Interviewer: The target is the mannose-specific IIA component of a Lactobacillus PTS system.

Target sequence: MVEIVLASHGDYCLGLKQTAEMITGPAENLSALSFRPGEDPEQYQHDLQEMIESRMQKGEVLLLIDLKGGTPYNMAMLTKQKLDFKVIAGANVPMLLSLLTSSPANASEAVEIALNQENWGIELEEMPQVKHRRILK

Starting antibody Fv, numbered sequentially along each chain: VH: QVQLQQSGTELMRPGASVKISCKAFGYIYKYATINWMKQRPGQGLDWIGYIYPYSGGTTNNRKFKGKATLTVDRSSSTAYMELSSLTSEDSAVYYCARADGLLFRLAYWGQGTLVTVSA VL: DIVLTQSPTYLAVSLGQRATISCRASESVKLYPIQLLHWYQQKPGQPPKLLIYRASFLESGIPARFSGSGSRTDFTLTINPVETDDVATYYCQQTFSYPFTFGSGTKLEIK

The predicted pose of the binder on its target:
Amino acid sequence: MVEIVLASHGDYCLGLKQTAEMITGPAENLSALSFRPGEDPEQYQHDLQEMIESRMQKGEVLLLIDLKGGTPYNMAMLTKQKLDFKVIAGANVPMLLSLLTSSPANASEAVEIALNQENWGIELEEMPQVKHRRILK
Amino acid sequence: QVQLQQSGTELMRPGASVKISCKAFGYIYKYATINWMKQRPGQGLDWIGYIYPYSGGTTNNRKFKGKATLTVDRSSSTAYMELSSLTSEDSAVYYCARADGLLFRLAYWGQGTLVTVSA
Amino acid sequence: DIVLTQSPTYLAVSLGQRATISCRASESVKLYPIQLLHWYQQKPGQPPKLLIYRASFLESGIPARFSGSGSRTDFTLTINPVETDDVATYYCQQTFSYPFTFGSGTKLEIK
């Protein structure tokens, strides 16, 4: 089972984990590490590395981060120099749900799921048109 | 280890009410639901509704509006379903089942409670 | 309400052969990439037992000879090979929209 690690500025990754687990139920392969104001980036890198090492004992690791750039991203890329795991920036709820519900066999497969734009769930939502629905009957 | 234990067989007369229980054992999960199903002899399953044991919030099938009332006693980890104004149409086995999360995979089932309504 | 139509209603299969049970939904049960259709086995005097969830995922403790496939409105439960322990009634269920609904059931017998 692919192990999913979430990292972010502030508590976005904790909210992401909570929202996903509210929908799917408990996810044993899901962990999160926030970078909070005033934290030492070197300590954050150490904590992130320990978390990833621990999860790697269970399976391949995919790290999802909030956005490219900033401390979570930079510390992840430093950690990636030492450890073999995949990193995706710009994670959201639909992406995470797709990963949790599809059970990818390895990290490469998980990356394919995460990068499939159909799984990003970003759409303009409009009301169904009454005329259109009658025509489709 | 999650387990659900239901109360025993109920022999009832028309017009009465009955309250059946579903006691939960095992881990607690905030977003778990206890779902209730009806199955008449030799027939399929009807979903009655569910309750969140943590909050007491319910969602009910309109087919059972006015018939079934779902409640919970958090202190005893027990969910209840009350069937009112019983008729022979209410004679069935009733199941409780637990799902963790909002995709409603019903992984854990009680053993069932037979309710028989006869004149 | 989403109606789930199962076929066949009754299925007789020789030991060691393949059994195939169909479930057709009156509307799509796809929530994004997730197929909200589940399969249960029920033996007389017992509660239903979850076999397959989200169309194709095998529940823990269920033998690998059970499998599920399908999407949107058309779903299939496959038992291969059929064993004597599989004599039961099988139900599909959708959890996409309220009210949640079950199929009418398929009884599996051994020839």

Designer: All structures and binding effects here are predicted by computer, not measured in a laboratory.

Interviewer: The first trial makes light I34→Y and light R54→Y. What do the original residues do?

Designer: Both rest against target T101, and R54 also hydrogen-bonds to its backbone. The pair is expected to hurt, so the starting design remains the parent sequence. The variant has no reliable placement on the target. Perhaps two aromatic rings crowd this spot, and tyrosine cannot reproduce arginine's hydrogen bond.

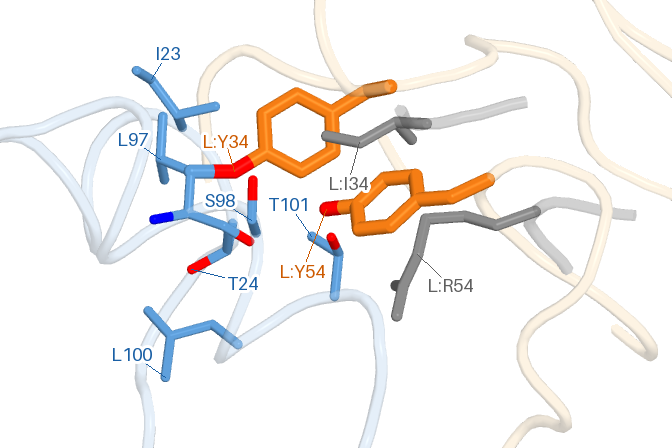
Light I34→Y and R54→Y near target L97, S98, L100 and T101, with old side chains gray, new ones orange and target residues blue. In every panel, a dashed line is a polar contact in that particular model; the text counts only contacts that most of the models share.

Interviewer: What about heavy A32→P with heavy R105→E?

Designer: Neither original residue holds a steady contact with the target. The variant ranks lower, and its binding position is uncertain. Contacts don't explain this, though a rigid proline or a reversed charge could disturb the loops.

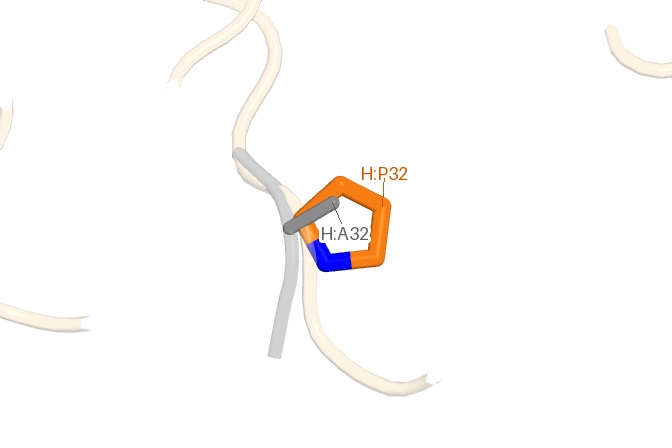
Heavy A32→P, overlaid on the parent's pose, with no target residue close enough to draw.

Interviewer: And heavy Y29→F with heavy Y31→Q?

Designer: Y29 hydrogen-bonds to the backbone of target E21 and lies against G25 and P26. Y31 hydrogen-bonds to target Q18 and leans on M22. These mutations are expected to hurt, and no clear docking emerges. Phenylalanine lacks the hydroxyl and glutamine lacks the ring, so either loss could matter.

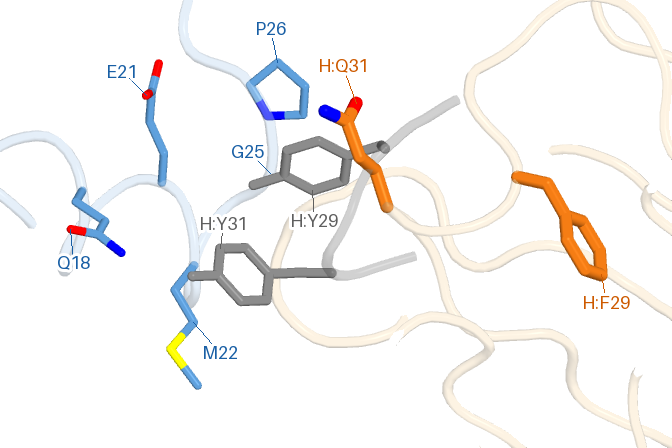
Heavy Y29→F and Y31→Q, overlaid on the parent's pose, near target Q18, E21, M22, G25 and P26.

Interviewer: Suppose heavy Y31→L comes with light R54→K.

Designer: That replaces the tyrosine at target Q18 and M22, and the arginine at target T101. It ranks lower, without a trustworthy complex. Leucine cannot hydrogen-bond through its side chain, and lysine keeps the charge but not arginine's broad hydrogen-bonding group. I can't divide the blame between them.

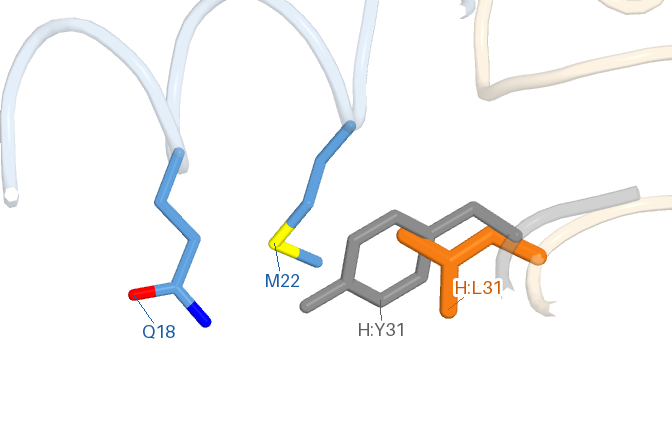
Heavy Y31→L beside target Q18 and M22.

Interviewer: How does a trial of heavy D100→T, heavy G101→W, light Y32→L and light F57→Y fare?

Designer: Heavy D100 touches target P26, while heavy G101 grazes M22 through G25. Light Y32 nestles against target E118, N119 and G121, hydrogen-bonding to the backbone there, and light F57 meets S102 and S103. The combination is expected to hurt, and the model cannot place it with assurance. Tryptophan may be too large for the glycine's space, but the other mutations cloud that reading.

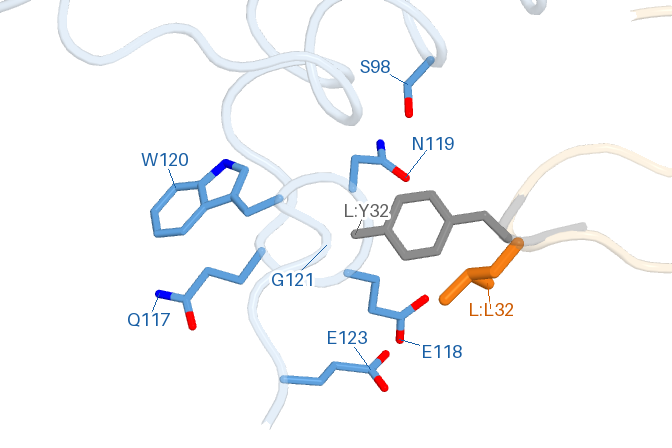
Light Y32→L, overlaid on the parent's pose, near target S98 and E118 through G121.

Interviewer: What happens with light Y32→F and light F57→K?

Designer: Y32 has those backbone bonds along target E118 through G121, and F57 covers S102 and S103. This ranks lower, with the docking unresolved. Losing the hydroxyl may matter, as may swapping a flat ring for a flexible, charged side chain.

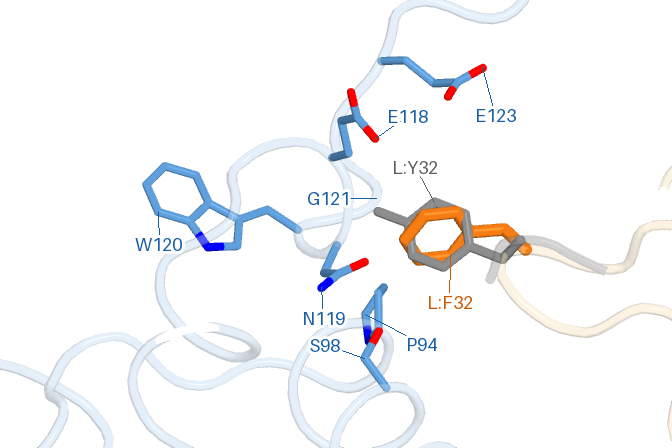
Light Y32→F near target P94, S98 and E118 through G121.

Interviewer: Now light P33→V with light S97→D.

Designer: P33 only brushes target S98 and N119, and S97 has no lasting contact. Together the mutations are expected to help greatly, and both enter the parent sequence. V33 now sits against target S98, while D97 still makes no steady contact. Valine may fit that helix better, or removing proline may let the loop settle. Neither mutation appears alone, so the credit stays shared.

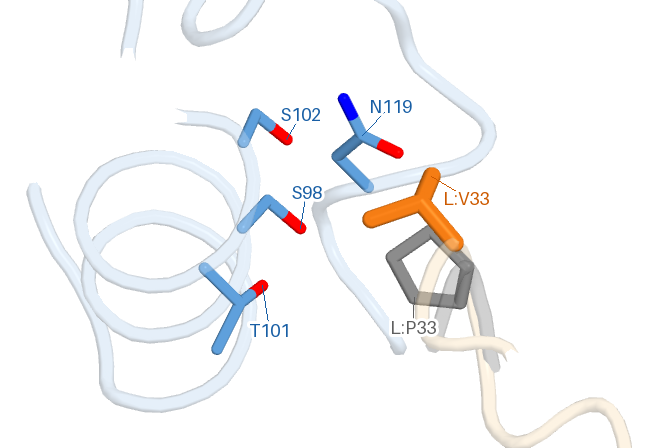
Light P33→V beside target S98, T101, S102 and N119.

Interviewer: Next come heavy Y52→W, heavy Y54→E, heavy A107→G and light F100→L.

Designer: None of the old residues touches the target consistently. The variant ranks higher, and all four mutations carry forward. Only W52 gains a contact, with target M22, where a larger ring plausibly reaches the hydrophobic methionine.

Elsewhere, heavy Y31 now rests on target E21, light I34 reaches L97, and light K30 forms a salt bridge with E118. Heavy L102 loses its packing against target I23. The benefit may come from this wider adjustment as much as from tryptophan.

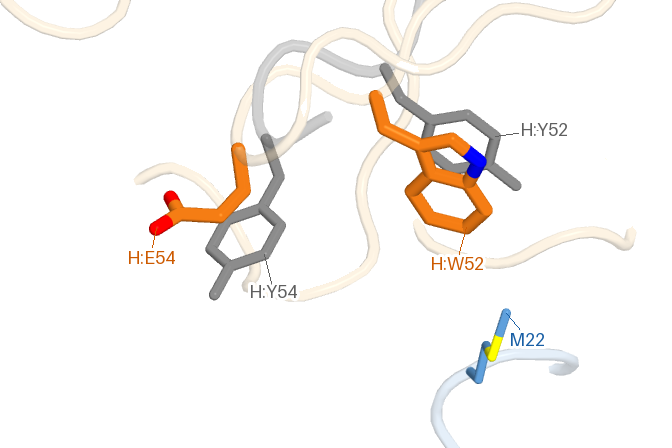
Heavy Y52→W and Y54→E, shown with target M22.

Interviewer: What of heavy G101→Q with light F57→S?

Designer: In this parent sequence, G101 skims target E21 through G25, and F57 lies on S102. The variant ranks far lower. Heavy Q101 does press against target T24 and G25, but light S57 has no stable contact, and heavy Y31 loses its packing with target E21. Serine is probably too small to replace the ring, and glutamine may nudge the loop out of position. Added contact need not mean a better fit.

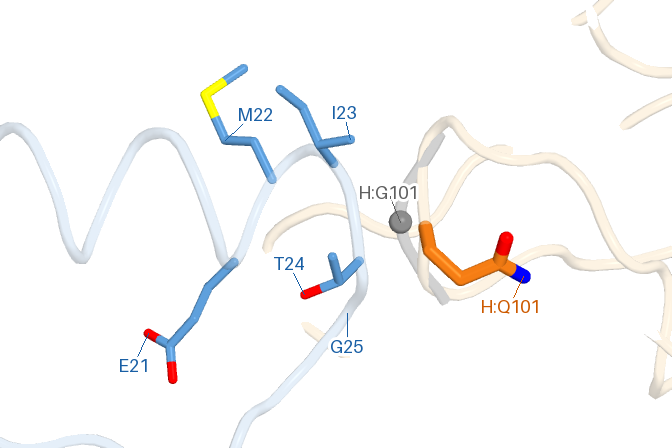
Heavy G101→Q beside target E21 through G25.

Interviewer: Take heavy Y29→V, heavy L102→P, light V33→D and light R54→E.

Designer: Heavy Y29 bonds to the backbone of target E21 and G25. Heavy L102 touches target M22 and makes backbone-to-backbone hydrogen bonds with M22 and I23. Light V33 meets target S98 and N119, and light R54 holds T101. This set is expected to hurt badly, leaving no dependable pose. Proline has no backbone NH to donate, valine lacks tyrosine's reach, and the acids bring negative charge to close contacts. Any of these could be responsible.

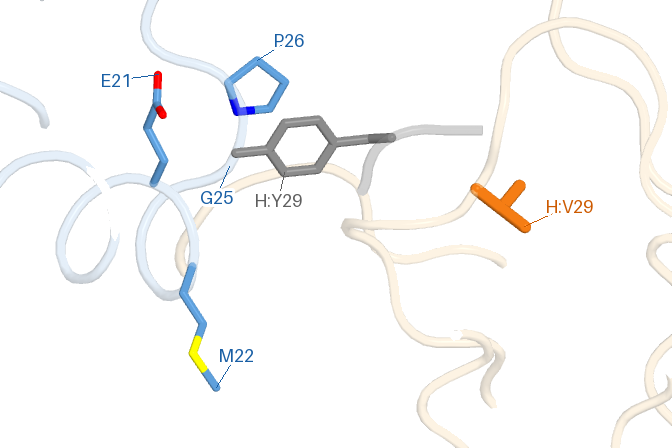
Heavy Y29→V, overlaid on the parent's pose, near target E21, M22, G25 and P26.

Interviewer: How about light K30→N and light Y32→H?

Designer: K30 makes the salt bridge with target E118, and Y32 now lies against P94 and G121. The result ranks much lower. H32 touches target P94 and N119, hydrogen-bonding to their backbones and to S98. But N30 has no steady partner, heavy Y31 loses its packing with target E21, and light I34 slips from L97. The new hydrogen bonds apparently cannot offset the lost charge pair and packing.

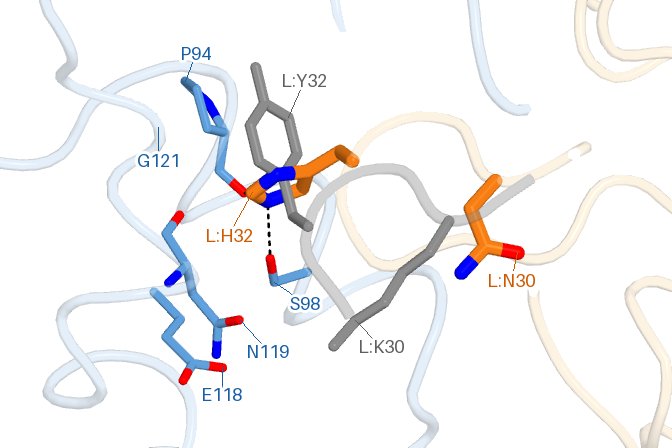
Light K30→N and Y32→H near target P94, S98, E118, N119 and G121.

Interviewer: And heavy L103→F with light Y32→S?

Designer: L103 sits against target I23 and T24, with a backbone-to-backbone hydrogen bond to I23. Y32 covers target P94 and G121. The predicted harm is large. F103 touches target I23, T24 and T101 but lacks the backbone bond, and S32 keeps no steady contact. Heavy W52 also loses target M22, light K30 loses its salt bridge, and light V33 leaves target S98. A bulkier central residue and a missing ring may together unseat the interface.

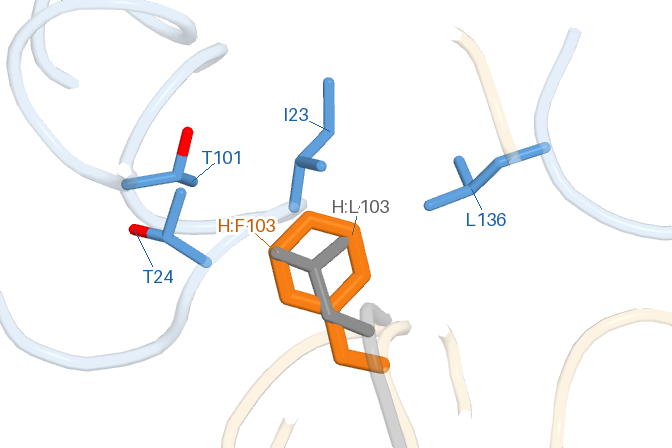
Heavy L103→F near target I23, T24, T101 and L136.

Interviewer: What do heavy G101→T and light R54→K do?

Designer: The glycine lightly touches target E21 through G25, and the arginine bonds to the backbone of target T101. The variant ranks far lower and cannot be positioned reliably. Every replacement at either position has been part of a lower-ranked design. That suggests little room at the glycine and a preference for arginine, though no trial separates the effects.

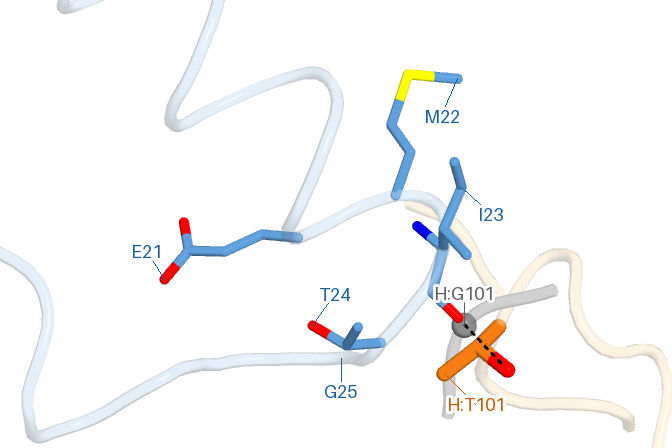
Heavy G101→T beside target E21 through G25.

Interviewer: Then there is heavy P53→F with light T95→V.

Designer: Neither old residue has a persistent target contact. The pair is expected to help and joins the parent sequence. Neither new residue gains a steady contact, and heavy L102 loses its packing and backbone bond with target M22. The contacts don't explain the improvement, which may arise within the antibody.

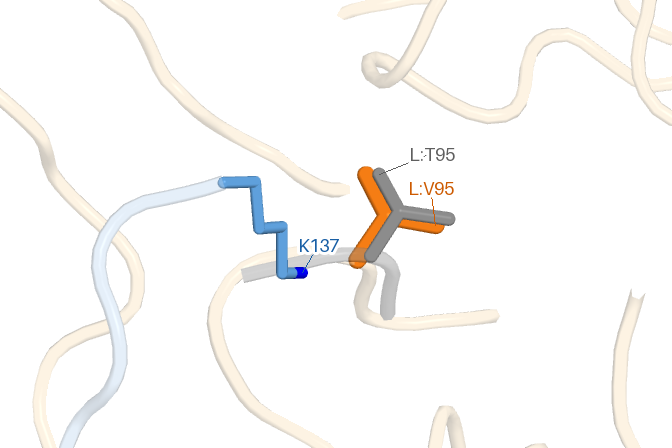
Light T95→V, shown with target K137.

Interviewer: Which design comes out best overall?

Designer: That one. It ranks far higher than the start, with a confidently predicted interface. It carries heavy Y52→W, P53→F, Y54→E and A107→G, plus light P33→V, T95→V, S97→D and F100→L.

Final sequence: VH: QVQLQQSGTELMRPGASVKISCKAFGYIYKYATINWMKQRPGQGLDWIGYIWFESGGTTNNRKFKGKATLTVDRSSSTAYMELSSLTSEDSAVYYCARADGLLFRLGYWGQGTLVTVSA VL: DIVLTQSPTYLAVSLGQRATISCRASESVKLYVIQLLHWYQQKPGQPPKLLIYRASFLESGIPARFSGSGSRTDFTLTINPVETDDVATYYCQQVFDYPLTFGSGTKLEIK

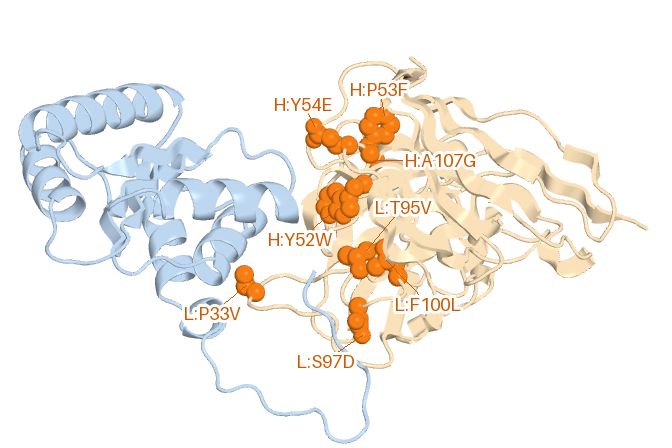
The final complex, with the target pale blue, the binder pale orange and side chains that differ from the start as orange spheres.

Interviewer: So what does this target want from a binder?

Designer: The predictions favor two contact patches. Along target Q18 through P26, they favor heavy Y29 and Y31, which combine rings with hydrogen bonds, and heavy W52 against M22. Heavy D100 meets target P26, heavy G101 stays small, and heavy L102 and L103 bond to the I23 backbone.

On the light chain, they favor positive K30 opposite target E118, and Y32 over P94, N119 and G121. Compact, hydrophobic V33 and I34 meet target L97, S98 and T101. Light R54 bonds to the target T101 backbone, and F57 covers S102.

They disfavor enlarging heavy G101 or L103, putting proline at heavy 102, and replacing the contacting tyrosines or light K30, R54 and F57. Since mutations always come in groups, these preferences are inferences, and the gains all come from changing positions that had little or no target contact.